User: How can a nanobody grip a site made largely of loops and a short helical stretch, where aromatic rings lie among charged side chains and backbone groups that need hydrogen-bond partners? The target is a Tenascin-R-like protein from oysters (Ostreidae), possibly a single domain of it.

Target sequence: MSCGGDNVLDPSVSQSVSQPVSQPVSLDNIRLLVMNGYTILRVELEDGSESAYAEYSSFSIADENDKYRIHVSGYAGTAGDSISITSRYNNNDAQFSTFDHDNDASSTTNNAATWRGAWWYRDGHTSNLNGEYGNNNHGQGINWYTFKGYTCSLSGARMMLRMP

Starting nanobody: QVQLVESGGGLVQPGGSLRLSCAASGFTFRIRLSNWYRQVPGQGLEWVTSIDSDDFILYADSVKGRFTVSRDNPKSTVSLQMNSLKPEDTGVYYCMALLKDDSSKRHWGQGTQVTVSS

Folding the sequences together gives this model.
Amino acid sequence: MSCGGDNVLDPSVSQSVSQPVSQPVSLDNIRLLVMNGYTILRVELEDGSESAYAEYSSFSIADENDKYRIHVSGYAGTAGDSISITSRYNNNDAQFSTFDHDNDASSTTNNAATWRGAWWYRDGHTSNLNGEYGNNNHGQGINWYTFKGYTCSLSGARMMLRMP
Amino acid sequence: QVQLVESGGGLVQPGGSLRLSCAASGFTFRIRLSNWYRQVPGQGLEWVTSIDSDDFILYADSVKGRFTVSRDNPKSTVSLQMNSLKPEDTGVYYCMALLKDDSSKRHWGQGTQVTVSS
Repeated sequence: MSCGGDNVLDPSVSQSVSQPVSQPVSLDNIRLLVMNGYTILRVELEDGSESAYAEYSSFSIADENDKYRIHVSGYAGTAGDSISITSRYNNNDAQFSTFDHDNDASSTTNNAATWRGAWWYRDGHTSNLNGEYGNNNHGQGINWYTFKGYTCSLSGARMMLRMP
Repeated sequence: QVQLVESGGGLVQPGGSLRLSCAASGFTFRIRLSNWYRQVPGQGLEWVTSIDSDDFILYADSVKGRFTVSRDNPKSTVSLQMNSLKPEDTGVYYCMALLKDDSSKRHWGQGTQVTVSS
């Protein structure tokens, strides 16, 4: 069985980094939640009958003036840490990019266009939760590197915030 | 079917070293991703490191600079060299593999005990 293929029942699953899959919300709404004390980030991932999670005890994003730059720390969970790890491809401390607003750290690559998503790209990625549903090409799907690698587009992903 | 067996655990003093091995049936080109996890007594499963078929590697911050993961394709093994061990590294270490031909299911080994104690 290939990743992402067994559970496709027709609906597109495209997830905003700011909301659960079924309830997308803008980055401004996430900023407001953080300012009101919702600073624990939980990421829940599904692929068929398998699931995993990552939880970060400290989460924030900047406002529009700094292009919603993400900060996470305090990882725990079963999915592995695919945001806050020090590496050249990490998403932590990066500004948010879309295909038409390239805020990544690459002078030669529009990462949002390359990875078919909208996310906190620096140069490459280790997570791509707004990637293209059902796309198992390297890095273009809904990916969480430490869970299922770059060639398995996940069947579900949710980002949730809560108060300490 | 892929069978994963961990080995190399044991008792070691703080500052010591151990080398864990995860032996997989079949060829290593069949492994898309391999992870090491550890189960610390009284806590949940903790991710330690990942290595994929292109040798892209990530480490948990708590082990970076002390642990080195590697893959040996001819021997169908993944290894974890653990240096400068600390009491907080104590736990059962599990390897996990995601196969190229069936990336929908993660395969797990049975675990090997590592105890760091003076």

Model: It has to cover nonpolar surface while satisfying the polar groups it buries. In the starting model, binder L33, S50, D52, F56 and L58 surround target Y145, while CDR3 meets target K148 and E50. Numbering is sequential along each chain, with no antibody scheme. All structures and outcomes here are computed predictions, untested by experiment.

User: Each round builds on the best design so far, the reference. What does N35->D do in CDR1?

Model: Predicted affinity decreases sharply. Binder N35 hydrogen-bonds to the backbone of target T146, and the variant has no reliable bound arrangement. Aspartate is similar in size but lacks the amide donor, so it may leave an unpaired charge against the target backbone.

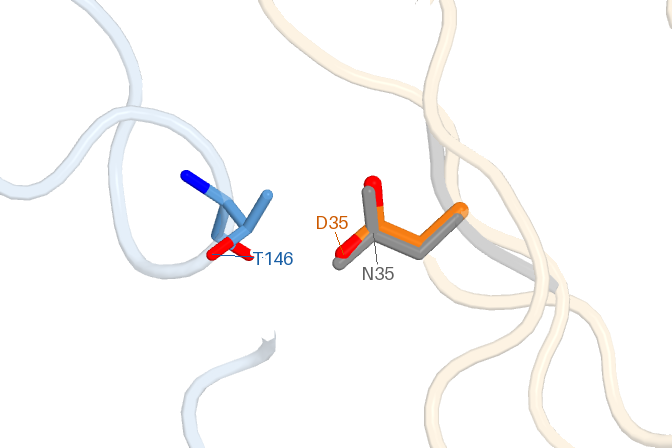
N35->D overlaid on the reference pose near target T146, with the old side chain gray, the new one orange and target residues blue. Dashes in these pictures mark polar contacts in a single prediction; the text follows the consensus of the predictions, so the two can differ.

User: And L58->I, in CDR2?

Model: It scores far below the reference. Binder L58 rests against target I85 and Y145, whereas with isoleucine the docking becomes uncertain. Both side chains are hydrophobic and equally large, which suggests that the position of the branch matters.

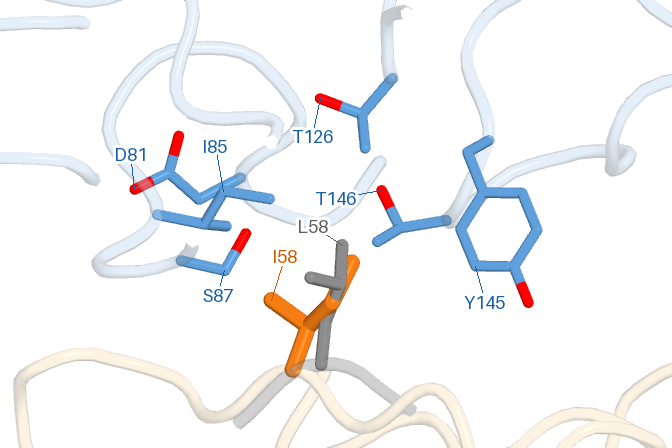
L58->I among target residues including I85, Y145 and T146.

User: How does F56->W fare in the same loop?

Model: It is a much poorer predicted binder. Binder F56 nestles among target Y89, T126, Y145 and Y150, and its backbone hydrogen-bonds to Y145. No convincing complex emerges with tryptophan, whose larger ring may not fit this aromatic cluster.

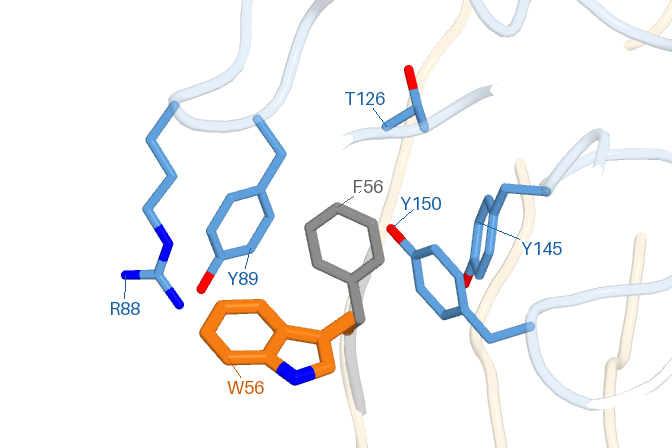
F56->W overlaid on the reference pose, with target Y89, T126, Y145 and Y150.

User: What about S50->K in CDR2 with D102->E in CDR3?

Model: The pair is predicted to be severely damaging. Binder S50 lies against target Y145, while D102 only grazes target M1. The variant cannot be placed with confidence. A long, charged lysine could crowd the tyrosine, though neither substitution is tested alone.

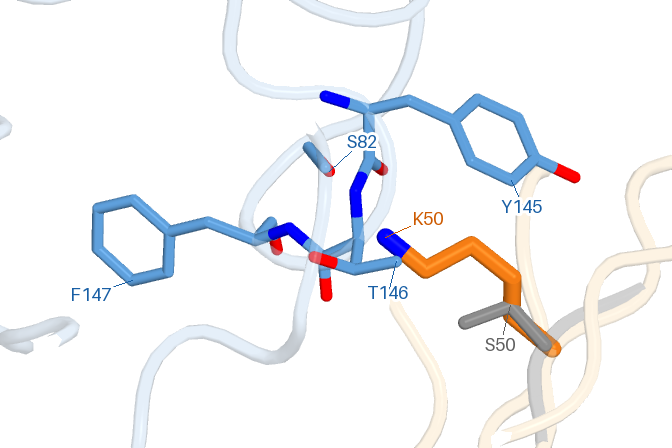
S50->K overlaid on the reference pose, with target S82, Y145, T146 and F147.

User: Suppose CDR2 takes D52->E and Y59->K.

Model: That design underperforms badly in silico. Binder D52 touches target Y145 and hydrogen-bonds to it through the backbone, while Y59 scarcely reaches target I85. With both changed, the binding mode is unresolved. Glutamate's extra length might disturb the fit, but the lysine could also contribute.

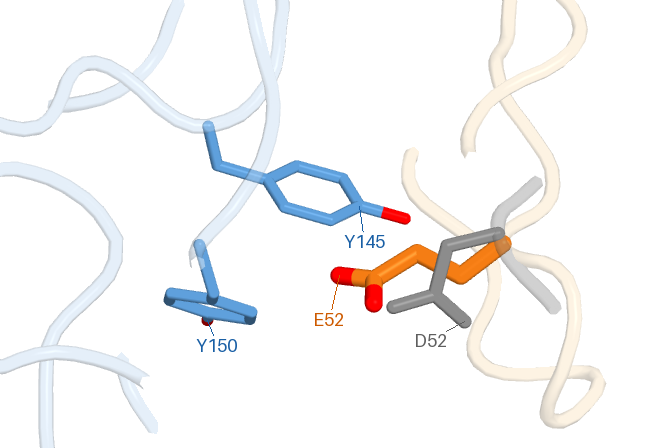
D52->E overlaid on the reference pose beside target Y145 and Y150.

User: And D52->E with R32->Y in CDR1?

Model: Predicted affinity decreases steeply. Binder R32 contacts and hydrogen-bonds to target T151, and the variant finds no dependable placement. Sharing D52->E with the previous round makes glutamate a suspect, without clearing the tyrosine.

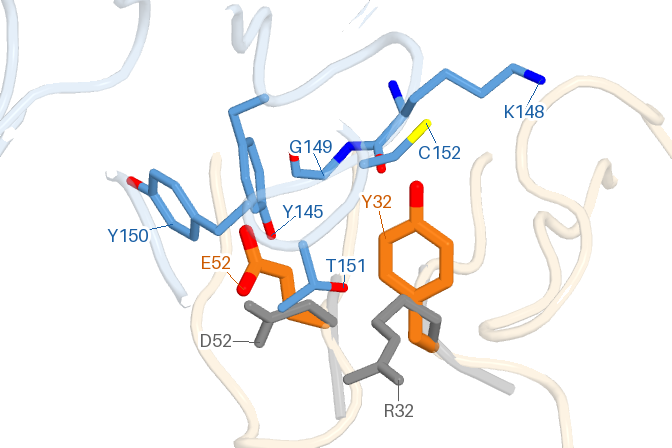
R32->Y and D52->E overlaid on the reference pose, with target Y145, K148, Y150 and T151.

User: What happens with S50->N and the CDR3 substitution S103->D?

Model: The result scores far below the reference. Binder S103 only brushes target M1 and C3, and the new complex is too uncertain to read. Both replacements of binder S50 are larger than serine, so space beside target Y145 may be tight, although each comes with another change.

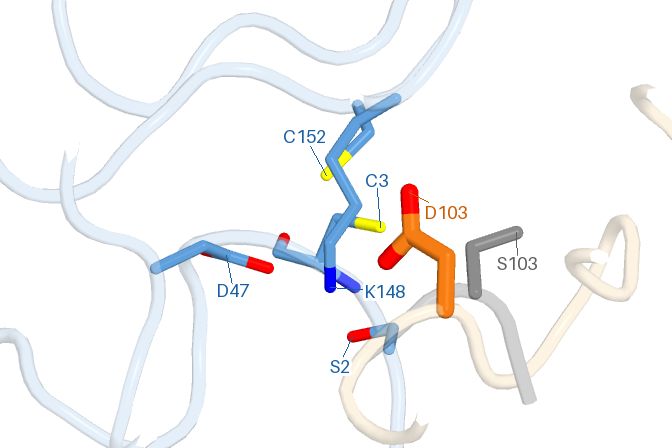
S103->D overlaid on the reference pose, with target S2, C3, D47, K148 and C152.

User: What does R30->N do in CDR1?

Model: Predicted affinity increases, and this design becomes the reference. Neither arginine nor asparagine keeps a steady contact with the target, so the contacts do not explain the gain.

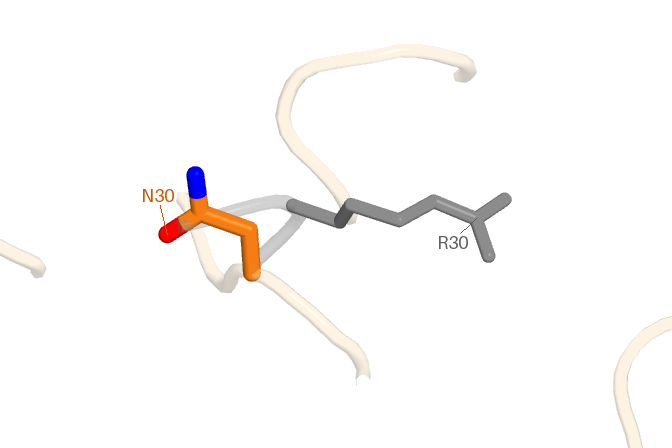
R30->N, with no target residue near enough to draw.

User: With N30 carried forward, how about F56->E?

Model: It is a far poorer predicted binder. In the reference, binder F56 touches target S87, Y89, T126, Y145 and Y150. Glutamate retains only Y89, and the backbone hydrogen bonds from binder positions 52 and 56 to target Y145 disappear. A carboxylate is costly to strip of water and probably cannot replace the ring's broad nonpolar face.

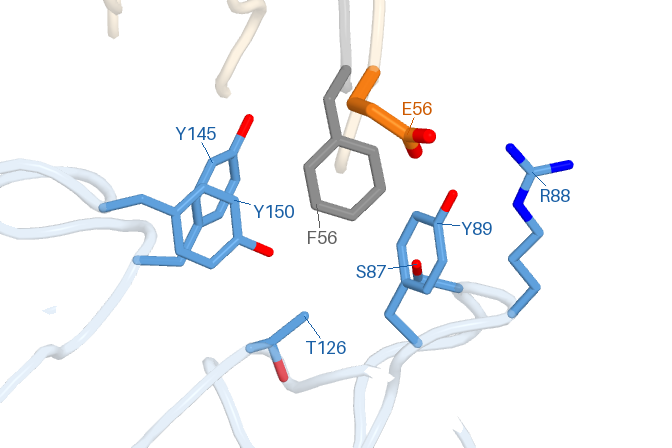
F56->E with target S87, Y89, T126, Y145 and Y150.

User: What comes of S53->D in CDR2 plus S104->Y in CDR3?

Model: The pair outperforms the reference in silico, and both are carried forward. Binder S104 touches target S2 and makes a backbone hydrogen bond to K148. Tyrosine keeps that bond, lies against target C3, T151 and C152, and hydrogen-bonds to both the backbone and side chain of T151. Binder position 53 has no lasting contact either way. The tyrosine's ring and hydroxyl offer a plausible explanation, but the round does not separate the substitutions.

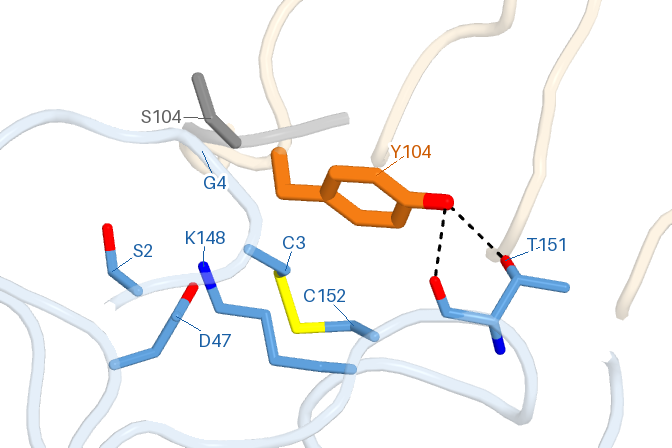
S104->Y with target S2, C3, K148, T151 and C152.

User: And L33->M, in CDR1?

Model: It is predicted to be highly damaging. Binder L33 spans target Y145 and K148, while methionine reaches only Y145. Binder N35 also loses its hydrogen bond to target T146, as do the backbones of D52 and F56 to target Y145. Leucine's compact, branched shape may seat the neighbouring residues in a way that flexible methionine cannot.

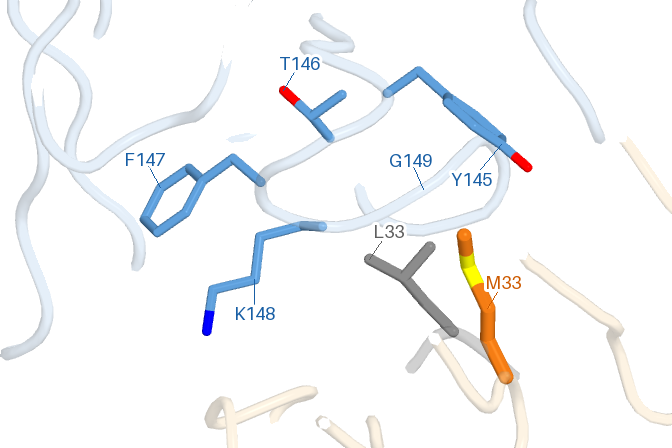
L33->M beside target Y145, T146, F147 and K148.

User: How do D54->H in CDR2 and R106->G in CDR3 fare together?

Model: They score below the reference, though the drop is less severe than in the previous round. Binder R106 forms a salt bridge with target E50 and lies along E50, F147 and K148. Glycine keeps only the backbone hydrogen bond to E50. Binder position 54 loses a marginal touch on target H138, and D52 loses its bond to target Y145. These losses may outweigh any relief from removing a positive charge near target K148, but each substitution's share is unknown.

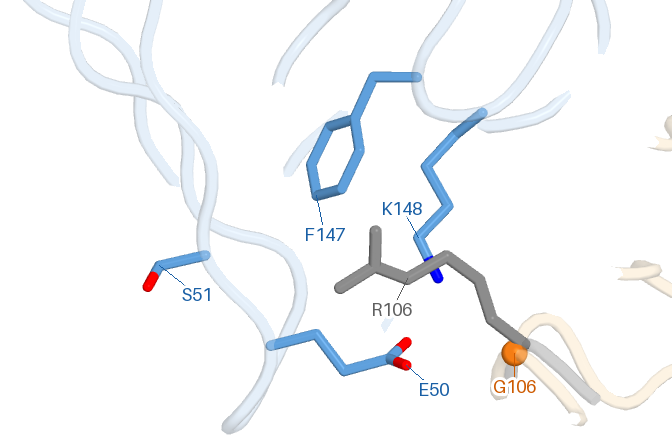
R106->G with target E50, S51, F147 and K148.

User: What about D52->G with L98->F in CDR3?

Model: Predicted affinity decreases greatly. Binder D52 sits against target Y145 and L98 against target K148, and the variant has no well-defined bound position. Glycine could loosen CDR2, phenylalanine could crowd the lysine, or both.

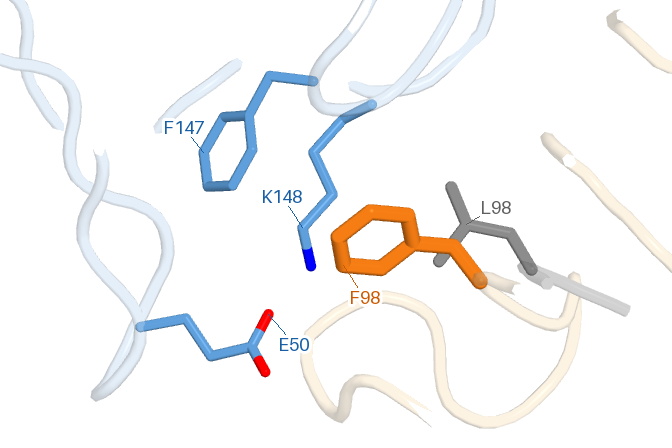
L98->F near target E50, F147 and K148.

User: And F56->L combined with Y104->S?

Model: This variant underperforms heavily in silico. Leucine retains target Y89 and Y145, but loses S87, T126, Y150 and the backbone hydrogen bond. Serine keeps only its backbone bond to target K148. Elsewhere, binder L33 parts from K148, and R106 loses its backbone bond to target E50. Removing both rings seems to loosen the wider interface, though neither change is isolated.

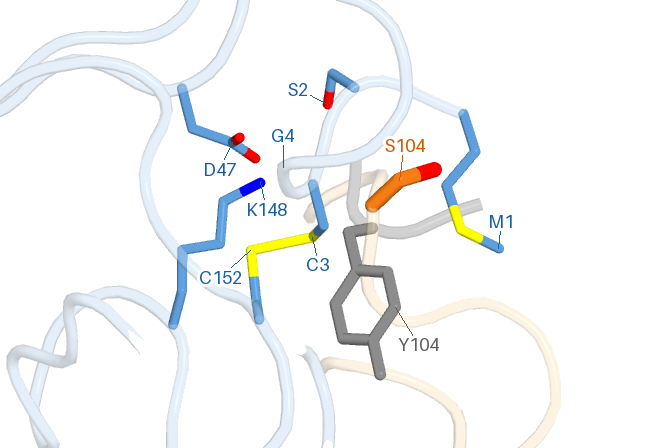
Y104->S with target S2, C3, K148 and C152.

User: What does L33->Y do?

Model: It makes a much poorer predicted binder, with no trustworthy docking. Tyrosine may be too bulky for leucine's place against target Y145 and K148. Together with the methionine result, this points to a need for a particular shape.

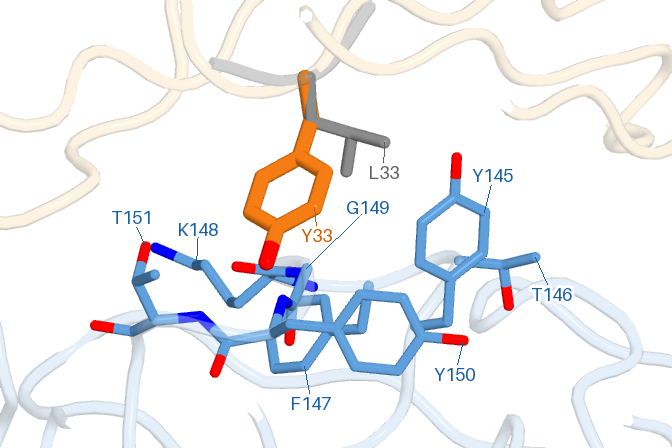
L33->Y overlaid on the reference pose, with target Y145, K148 and Y150.

User: Which design is best overall?

Model: The one carrying R30->N, S53->D and S104->Y. It scores far above the start, and its interface is modelled with confidence.

Final sequence: QVQLVESGGGLVQPGGSLRLSCAASGFTFNIRLSNWYRQVPGQGLEWVTSIDDDDFILYADSVKGRFTVSRDNPKSTVSLQMNSLKPEDTGVYYCMALLKDDSYKRHWGQGTQVTVSS

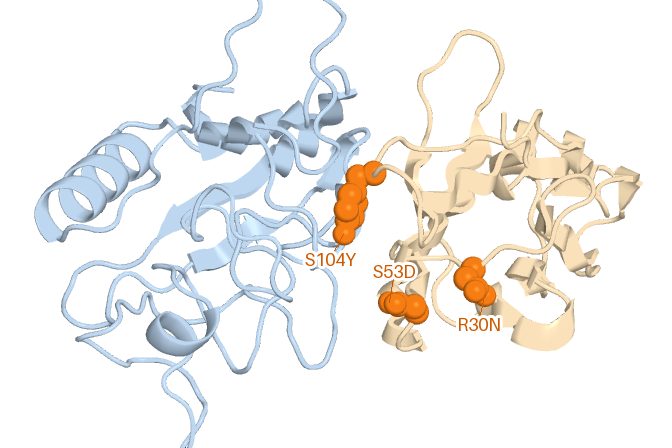
The whole final complex, with the target pale blue, the binder pale orange and side chains that differ from the start as orange spheres.

User: So what does this target want from a binder?

Model: The predictions favor a close fit around target Y145 to K148: leucines at binder positions 33 and 58, phenylalanine at 56, and a neutral amide at 35 facing the backbone of target T146. Framework W47, against target G80, D81, I85 and T146, and K64, bonded to the backbone of target T86, extend the interface but are never varied.

On the less direct evidence of paired substitutions, they favor tyrosine at binder position 104 to reach target T151, arginine at 106 to pair with target E50, and keeping binder S50, D52 and L98. Binder N30 helps for no visible reason, and the contribution of D53 is unknown.

They argue against negative charge at binder positions 35 and 56, larger rings at 33 and 56, and reshaping the leucines at 33 and 58. Around target Y145, even conservative substitutions are predicted to cost a great deal of affinity.